Researcher: The target is a copper-binding protein from Sulfitobacter sulfitobacter-group member Sulfitobacter sabulilitoris, and the binder is a nanobody.

Target sequence: MMVLRATTALGSRKTGACPMLMITRRSAVLAPLAAVFVPTPARSALRHEVVIRNMAFQPASLSIRPGDSVTWVNRGLSRHTVTGTQGRWNTGVLPPGSAATVTFTELGTHAYFCSIHPSMKGRIIVN

Starting nanobody: DVQLVESGGGLVQPGGSLRLSCAASESISSLDNMAWYRQGPGEQRELVAVIDSEGATEYADSVKGRFTISRDNAKNMVYLLMSNLRPEDTAVYYCNREYSGPWGQGTQVTVSS

Predicted starting complex, target first:
Amino acid sequence: MMVLRATTALGSRKTGACPMLMITRRSAVLAPLAAVFVPTPARSALRHEVVIRNMAFQPASLSIRPGDSVTWVNRGLSRHTVTGTQGRWNTGVLPPGSAATVTFTELGTHAYFCSIHPSMKGRIIVN
Amino acid sequence: DVQLVESGGGLVQPGGSLRLSCAASESISSLDNMAWYRQGPGEQRELVAVIDSEGATEYADSVKGRFTISRDNAKNMVYLLMSNLRPEDTAVYYCNREYSGPWGQGTQVTVSS
Repeated sequence: MMVLRATTALGSRKTGACPMLMITRRSAVLAPLAAVFVPTPARSALRHEVVIRNMAFQPASLSIRPGDSVTWVNRGLSRHTVTGTQGRWNTGVLPPGSAATVTFTELGTHAYFCSIHPSMKGRIIVN
Repeated sequence: DVQLVESGGGLVQPGGSLRLSCAASESISSLDNMAWYRQGPGEQRELVAVIDSEGATEYADSVKGRFTISRDNAKNMVYLLMSNLRPEDTAVYYCNREYSGPWGQGTQVTVSS
């Protein structure tokens, strides 16, 4: 009997592609090697910072984990945006001294640019 | 609308210097940021220097320490002093109010030995 967290009793679970988990029989059904369901230590989502200065995003490439957030702080003299290359997200205009925060949940590379200064590019890598 | 006319470009050897000028058709004393952009062959236009109405400046890392932007509100002029020029500085240079077009014709700077 592994860790029987409430998640296995209720909620969206239930037993997946493994040939046994969908198994409703309480008796003698051969389960795949019993999955040790070790609870993952709770992890607080982290907040990362990207500074906008010298006509650049600093750092231009940032790796984070799913559920983390990124705050862009404009420390330059110019207005900027942080605009997802595929148009799915946009901070709007960030005047000098302003900031905006975006939370990332999807794995992969999220490329972005400043729509006012399109040569300014960056990316968030969610691993 | 304020018209901005760039001049002062030319052919220069690596390590050389040029001063670009930008003449405004109207007073620039009430304008916010003034800026220099450049566009190399096949490249996107990039912001290289900014000066605000109070004289504070900001530079792209690629030109910091080599370029100096200034403005003379009494003469309605914006300048870019370029020093220690490199081949990668070759571009058409544009003066603009940072937040709007249209763009002028620009002035060509060519750094070649």

Numbering is sequential along each chain. What is the site like?

Modeller: It is mostly loops: the target's Asn54 and Met55, Gly76 to Arg79, and Ile116 to Ser119. Hydrophobic Met55 and Leu77 lie among polar groups. Everything said here about binding comes from computed structures and outcomes, with nothing measured.

Researcher: What happens with leucine in place of Met34 in CDR1, plus isoleucine in place of Asp52 and leucine in place of Ala56 in CDR2?

Modeller: This variant scores far below the starting design, our reference. Originally, Met34 has no steady contact, while Asp52 and Ala56 graze the target's Leu77. The variant has no reliable pose, so the cause is unclear.

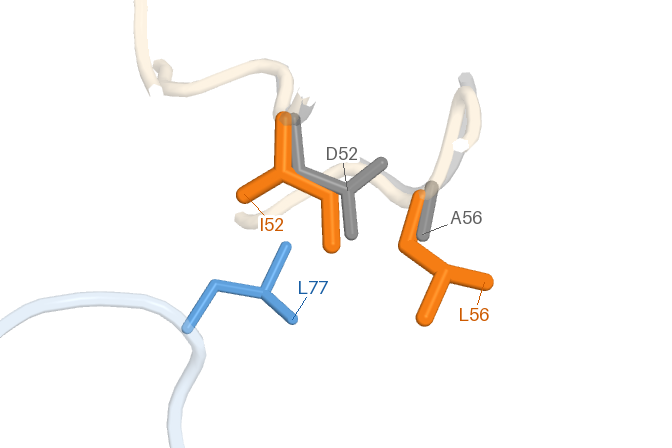
Leu56 and Ile52 overlaid on the reference pose near the target's Leu77, with old side chains gray, new ones orange and target residues blue. The close-ups each come from a single predicted structure, whose polar contacts are dashed; the text goes by what most predictions agree on, which may be fewer bonds.

Researcher: And methionine in place of Thr57 in CDR2, with glutamine in place of Glu98 and aspartate in place of Tyr99 in CDR3?

Modeller: Computed binding drops sharply, with no dependable pose. Thr57 is peripheral, but Glu98 hydrogen-bonds to the target's Ser78 and His117, and Tyr99 rests against its Arg79. Losing that charge or ring may matter.

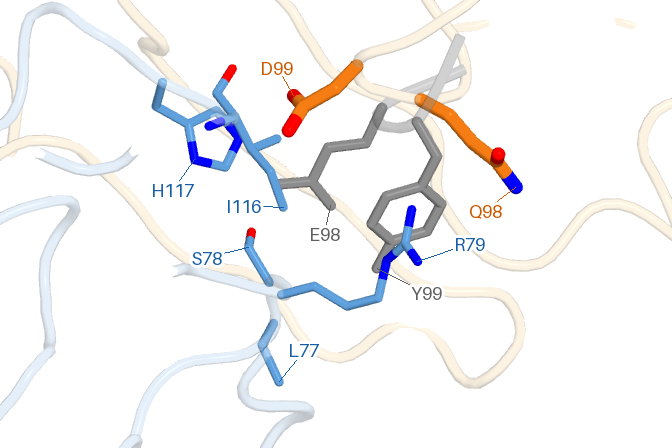
Gln98 and Asp99 overlaid on the reference pose near the target's Ser78, Arg79 and His117.

Researcher: What about leucine in place of Ala56 and phenylalanine in place of Tyr59, both in CDR2?

Modeller: The pair scores well below the reference and cannot be placed confidently. Tyr59 only brushes the target's Asn54 and Met55, and Ala56 is equally marginal, so the contacts offer no explanation.

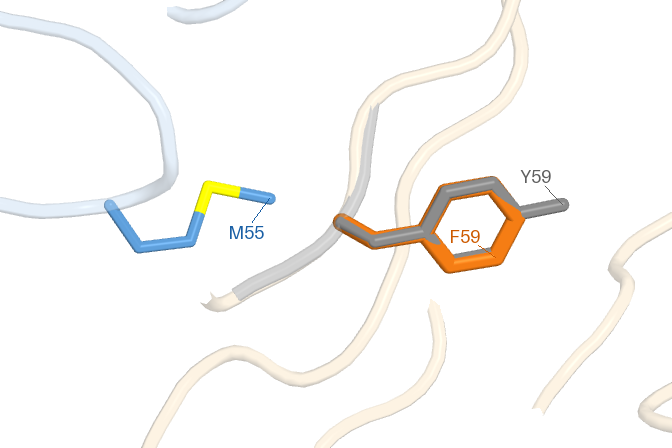
Phe59 overlaid on the reference pose beside the target's Met55.

Researcher: Suppose we put valine in place of Ala56, phenylalanine in place of Glu58 and tyrosine in place of Glu98?

Modeller: Computed binding falls steeply, and the pose is uncertain. In CDR2, Glu58 hydrogen-bonds to the target's backbone at Asn54 and Leu77 and also contacts Met55 and Gly76. Phenylalanine's ring cannot supply those bonds, though the other mutations may contribute.

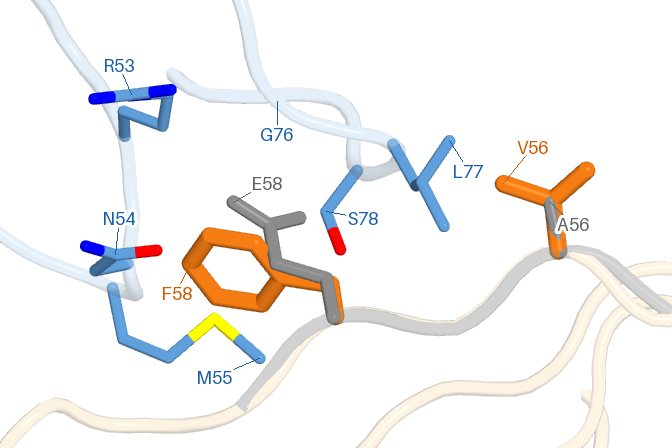
Phe58 and Val56 overlaid on the reference pose near the target's Asn54, Met55 and Leu77.

Researcher: How does isoleucine in place of Asp52 fare with phenylalanine in place of Tyr59?

Modeller: It scores far below the reference, without a trustworthy pose. Both original residues meet the target only lightly, leaving the loss unexplained.

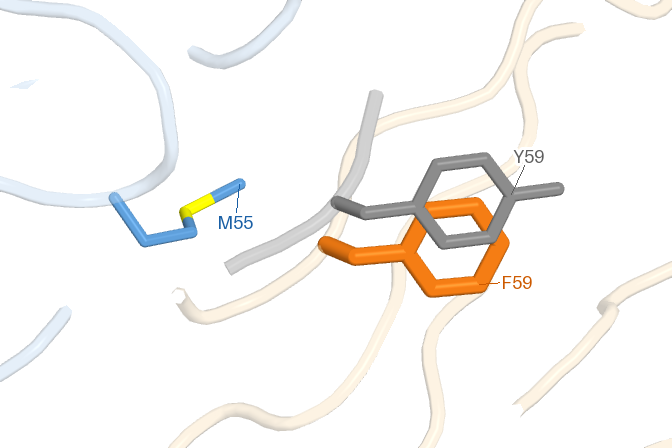
Phe59 near the target's Met55.

Researcher: And phenylalanine in place of Val50, alanine in place of Thr57 and leucine in place of Glu98?

Modeller: Down goes computed binding, by a lot, and no pose is convincing. Val50 in CDR2 sits against the target's Met55 and Leu77, where a ring might crowd it. Leucine also lacks Glu98's hydrogen-bonding groups.

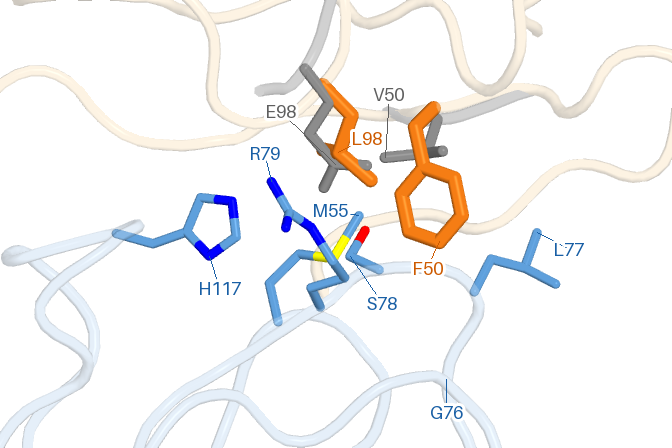
Leu98 and Phe50 overlaid on the reference pose near the target's Met55, Leu77 and His117.

Researcher: What of histidine in place of Asn33 in CDR1, with glycine in place of Asp52?

Modeller: That lands far below the reference, with its placement unresolved. Asn33 hydrogen-bonds to the backbone of the target's Leu77. Histidine may not fit that geometry, or glycine may loosen CDR2.

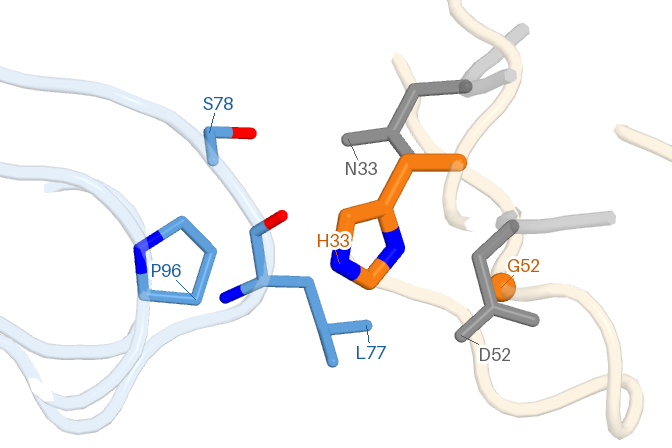
His33 and Gly52 near the target's Leu77, Ser78 and Pro96.

Researcher: Now isoleucine in place of Leu31 in CDR1, isoleucine in place of Asp52 and phenylalanine in place of Tyr59?

Modeller: This scores above the reference and replaces it. Ile52 lies against the target's Leu77, a hydrophobic pairing that aspartate cannot offer. Phe59 stays marginal, and Glu98 loses its packing against the target's Ser78. Since the two CDR2 mutations alone score poorly, Ile31 makes the difference here. It has no steady target contact, so it may act through loop shape.

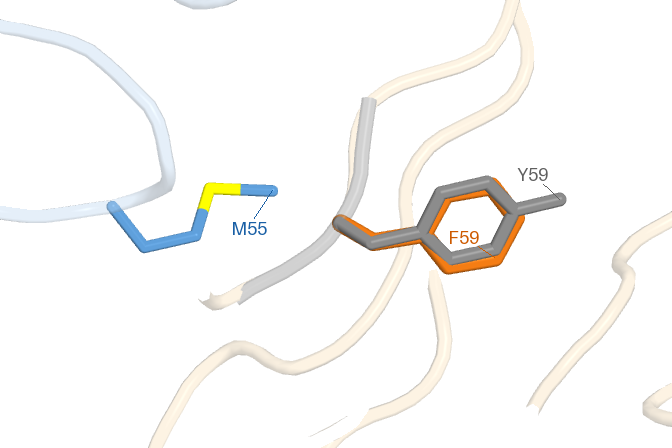
Phe59 beside the target's Met55.

Researcher: What about alanine in place of Ser29 and leucine in place of Met34, both in CDR1?

Modeller: Computed binding goes up, and both are carried into the new reference. Neither position steadily touches the target before or after, so any benefit is presumably indirect.

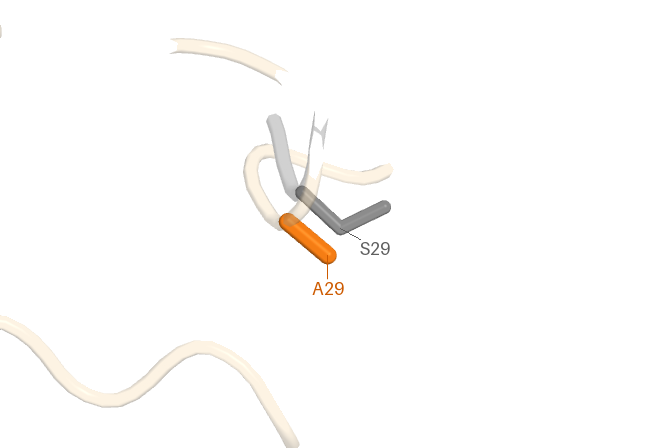
Ala29, with no target residue close enough to draw.

Researcher: And tyrosine in place of Phe59, with lysine in place of Tyr99?

Modeller: The variant scores below the reference. Tyr99 now hydrogen-bonds to the backbone of the target's Arg79 and leans on Arg79 and Ile116, whereas Lys99 holds no steady contact. Glu98 also loses its bond to the target's His117, although framework Gln44 gains contact with its Pro118. Position 59 stays peripheral, so the missing ring at 99 is the likelier cause.

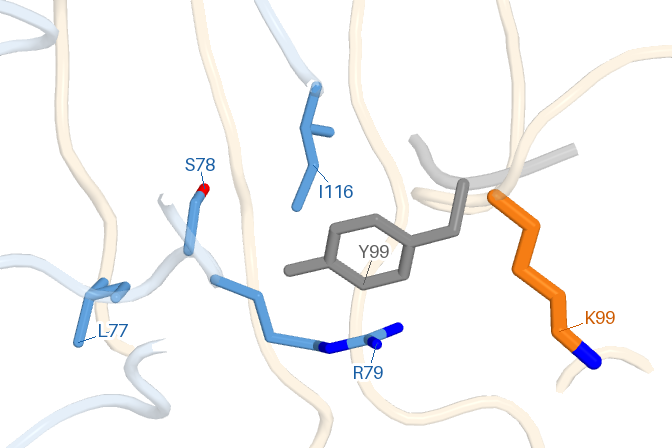
Lys99 near the target's Arg79 and Ile116.

Researcher: Then aspartate in place of Ile52, with tyrosine in place of Phe59?

Modeller: Computed binding goes down substantially. Asp52 only grazes the target's Leu77, and Gln44 loses a hydrogen bond to its Lys121. The nanobody's Ala56 moves against Leu77, apparently without making up for isoleucine's larger hydrophobic surface.

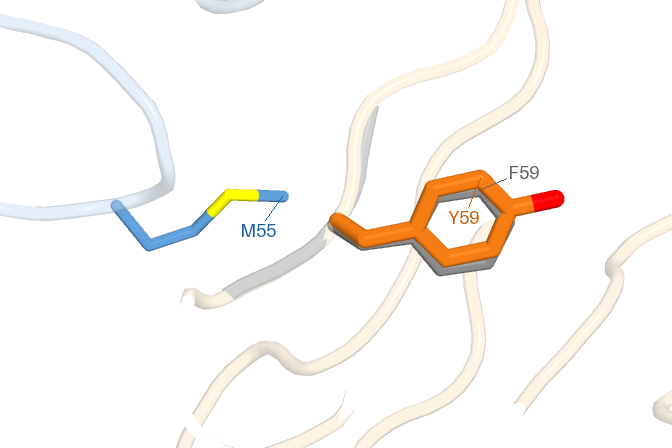
Tyr59 beside the target's Met55.

Researcher: How about aspartate in place of Val50 and glutamine in place of Phe59?

Modeller: They score far below the reference and give no credible pose. Aspartate would put a charge where valine meets the target's Met55 and Leu77, which is probably costly.

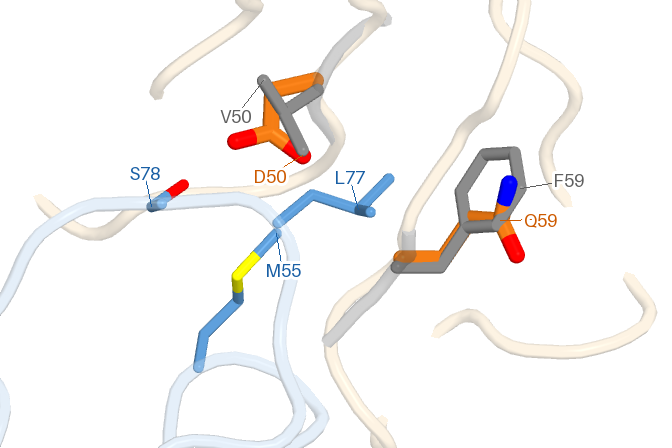
Asp50 and Gln59 overlaid on the reference pose near the target's Met55 and Leu77.

Researcher: And isoleucine in place of Val50, aspartate in place of Thr57 and methionine in place of Phe59?

Modeller: There is a large fall in computed binding. Ile50 keeps valine's contacts and reaches the target's Ser78, while positions 57 and 59 stay marginal. Glu98 gains a salt bridge with the target's Arg79 but loses its bond to His117. Asn33's bond to the target's Leu77 and Gln44's contact with its Ser119 also go. Extra bulk at 50 may shift the interface, but it is not isolated.

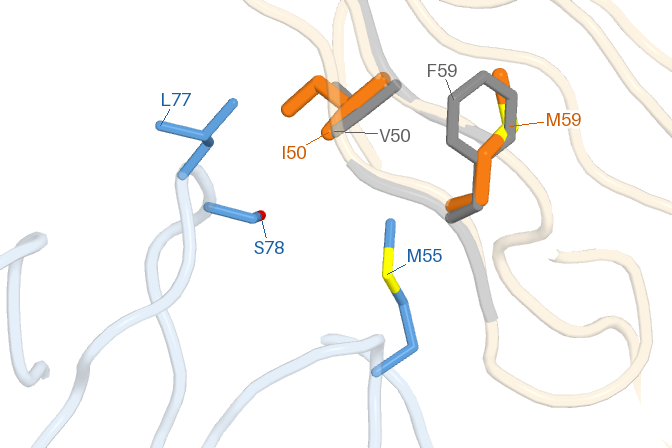
Ile50 and Met59 near the target's Met55, Leu77 and Ser78.

Researcher: What happens with arginine in place of Ile52 and valine in place of Phe59?

Modeller: The result scores below the reference. Arg52 still lies against the target's Leu77, perhaps less suitably given its charge. Val59's backbone hydrogen-bonds to the target's Asn54, while framework Asp61 trades its earlier bond and packing there for a bond between backbones.

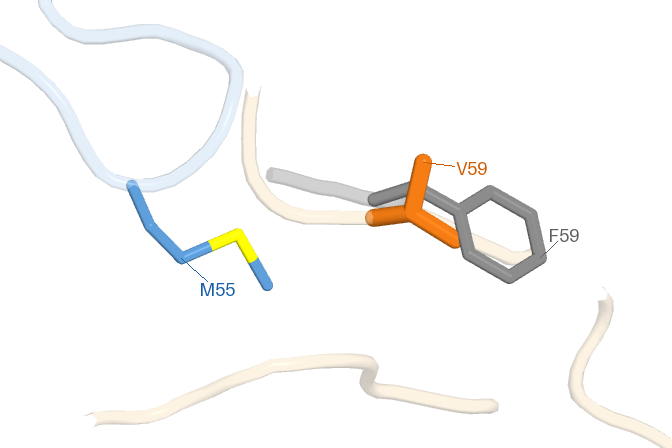
Val59 near the target's Met55.

Researcher: And tyrosine in place of Phe59, with glycine in place of Ser100 in CDR3?

Modeller: Computed binding rises, making this the reference. Position 59 still just brushes the target, and neither Ser100 nor Gly100 contacts it steadily, so contacts do not explain the gain. Tyr59's presence here does suggest that Lys99 and Asp52 account for the earlier losses alongside it.

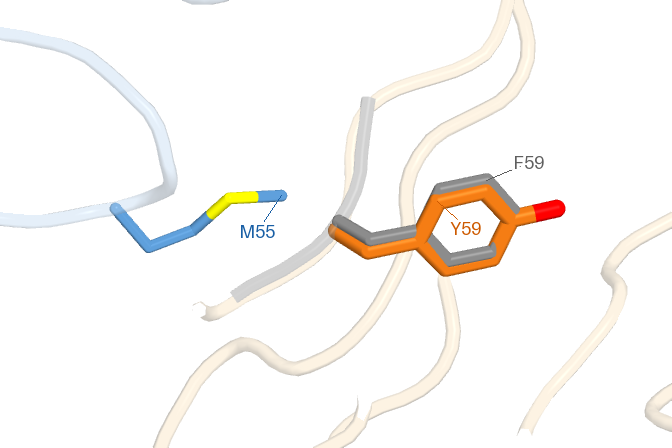
Tyr59 next to the target's Met55.

Researcher: What about alanine in place of Ile52, aspartate in place of Glu58 and glycine in place of Tyr99?

Modeller: Together they score far below the reference, with no settled pose. All three shorten side chains that reach the target, plausibly weakening contacts around its Leu77, Asn54 and Arg79.

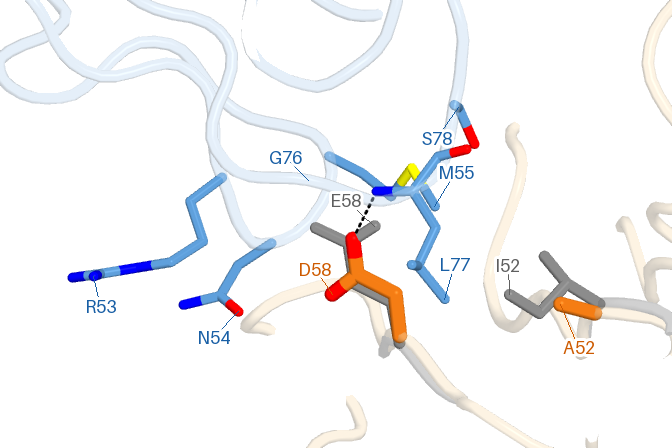
Asp58 and Ala52 near the target's Asn54, Met55 and Leu77.

Researcher: And asparagine in place of Val50, with tyrosine in place of Glu58?

Modeller: Computed binding drops heavily, and the pose is unreliable. Asparagine puts a polar group where valine meets the target's Met55, and tyrosine is unlikely to reproduce Glu58's two backbone bonds. Either could be responsible.

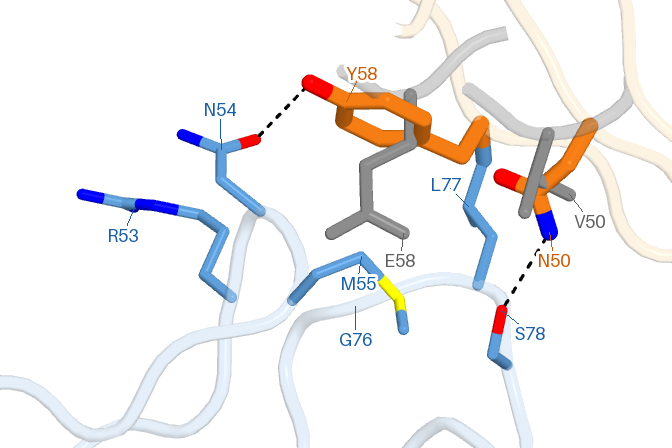
Tyr58 and Asn50 near the target's Asn54, Met55 and Leu77.

Researcher: How about phenylalanine in place of Tyr59 and aspartate in place of Glu98?

Modeller: That variant scores far below the reference. Asp98 keeps the bond to the target's Ser78 but loses His117, and Tyr99 loses its bond to the target's Arg79 backbone. Phe59 remains peripheral and appears in earlier references, so aspartate's shorter reach is the likelier problem.

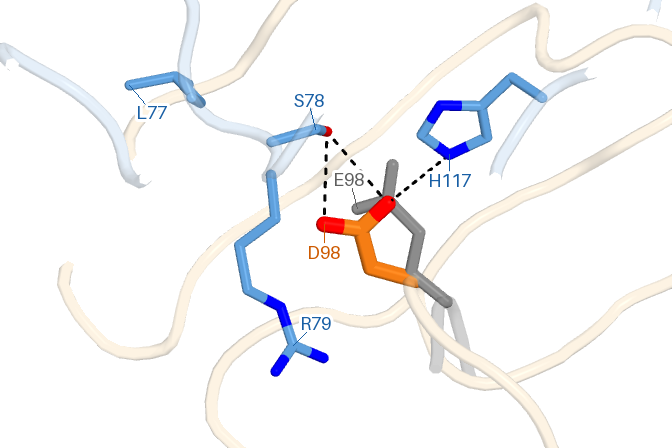
Asp98 near the target's Ser78, Arg79 and His117.

Researcher: Which design is best overall?

Modeller: The one carrying Ala29, Ile31, Leu34, Ile52 and Gly100, with Tyr59 restored. It scores far above the start and has a confidently predicted interface.

Its sequence: DVQLVESGGGLVQPGGSLRLSCAASESIASIDNLAWYRQGPGEQRELVAVIISEGATEYADSVKGRFTISRDNAKNMVYLLMSNLRPEDTAVYYCNREYGGPWGQGTQVTVSS

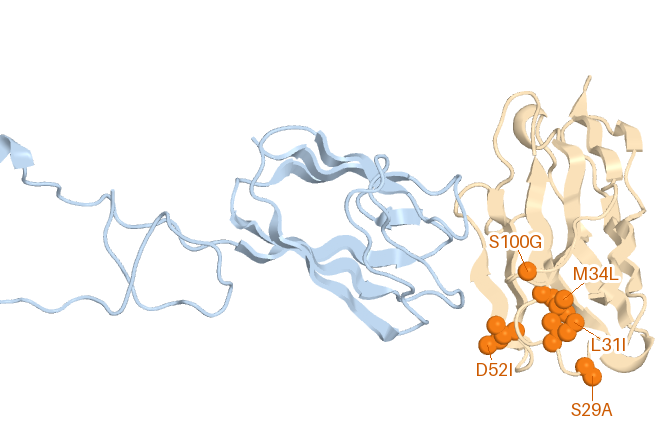
The final complex, with the target pale blue, the binder pale orange and side chains differing from the start as orange spheres.

Researcher: What does this target want from a binder?

Modeller: The predictions favor hydrophobic cover for the target's Met55 and Leu77: the nanobody's Leu47, Val50 and Ala60 on the methionine, and Ile52, in the company of Ile31, on the leucine.

Around that, they favor polar side chains of suitable reach. Glu58 and Asn33 bond to the target's backbone, Glu98 bridges its Ser78 and His117, and Asp61 and Gln44 meet its Asn54 and Lys121. Position 99 appears to need a ring like tyrosine's against the target's Arg79 and Ile116.

They argue against charge at 52, bulk or polarity at 50, and replacing Asn33, Glu58, Glu98 or Tyr99, although these mutations all come in combinations. Small changes outside the contact surface, in CDR1 and at 100, also accompany gains in computed binding.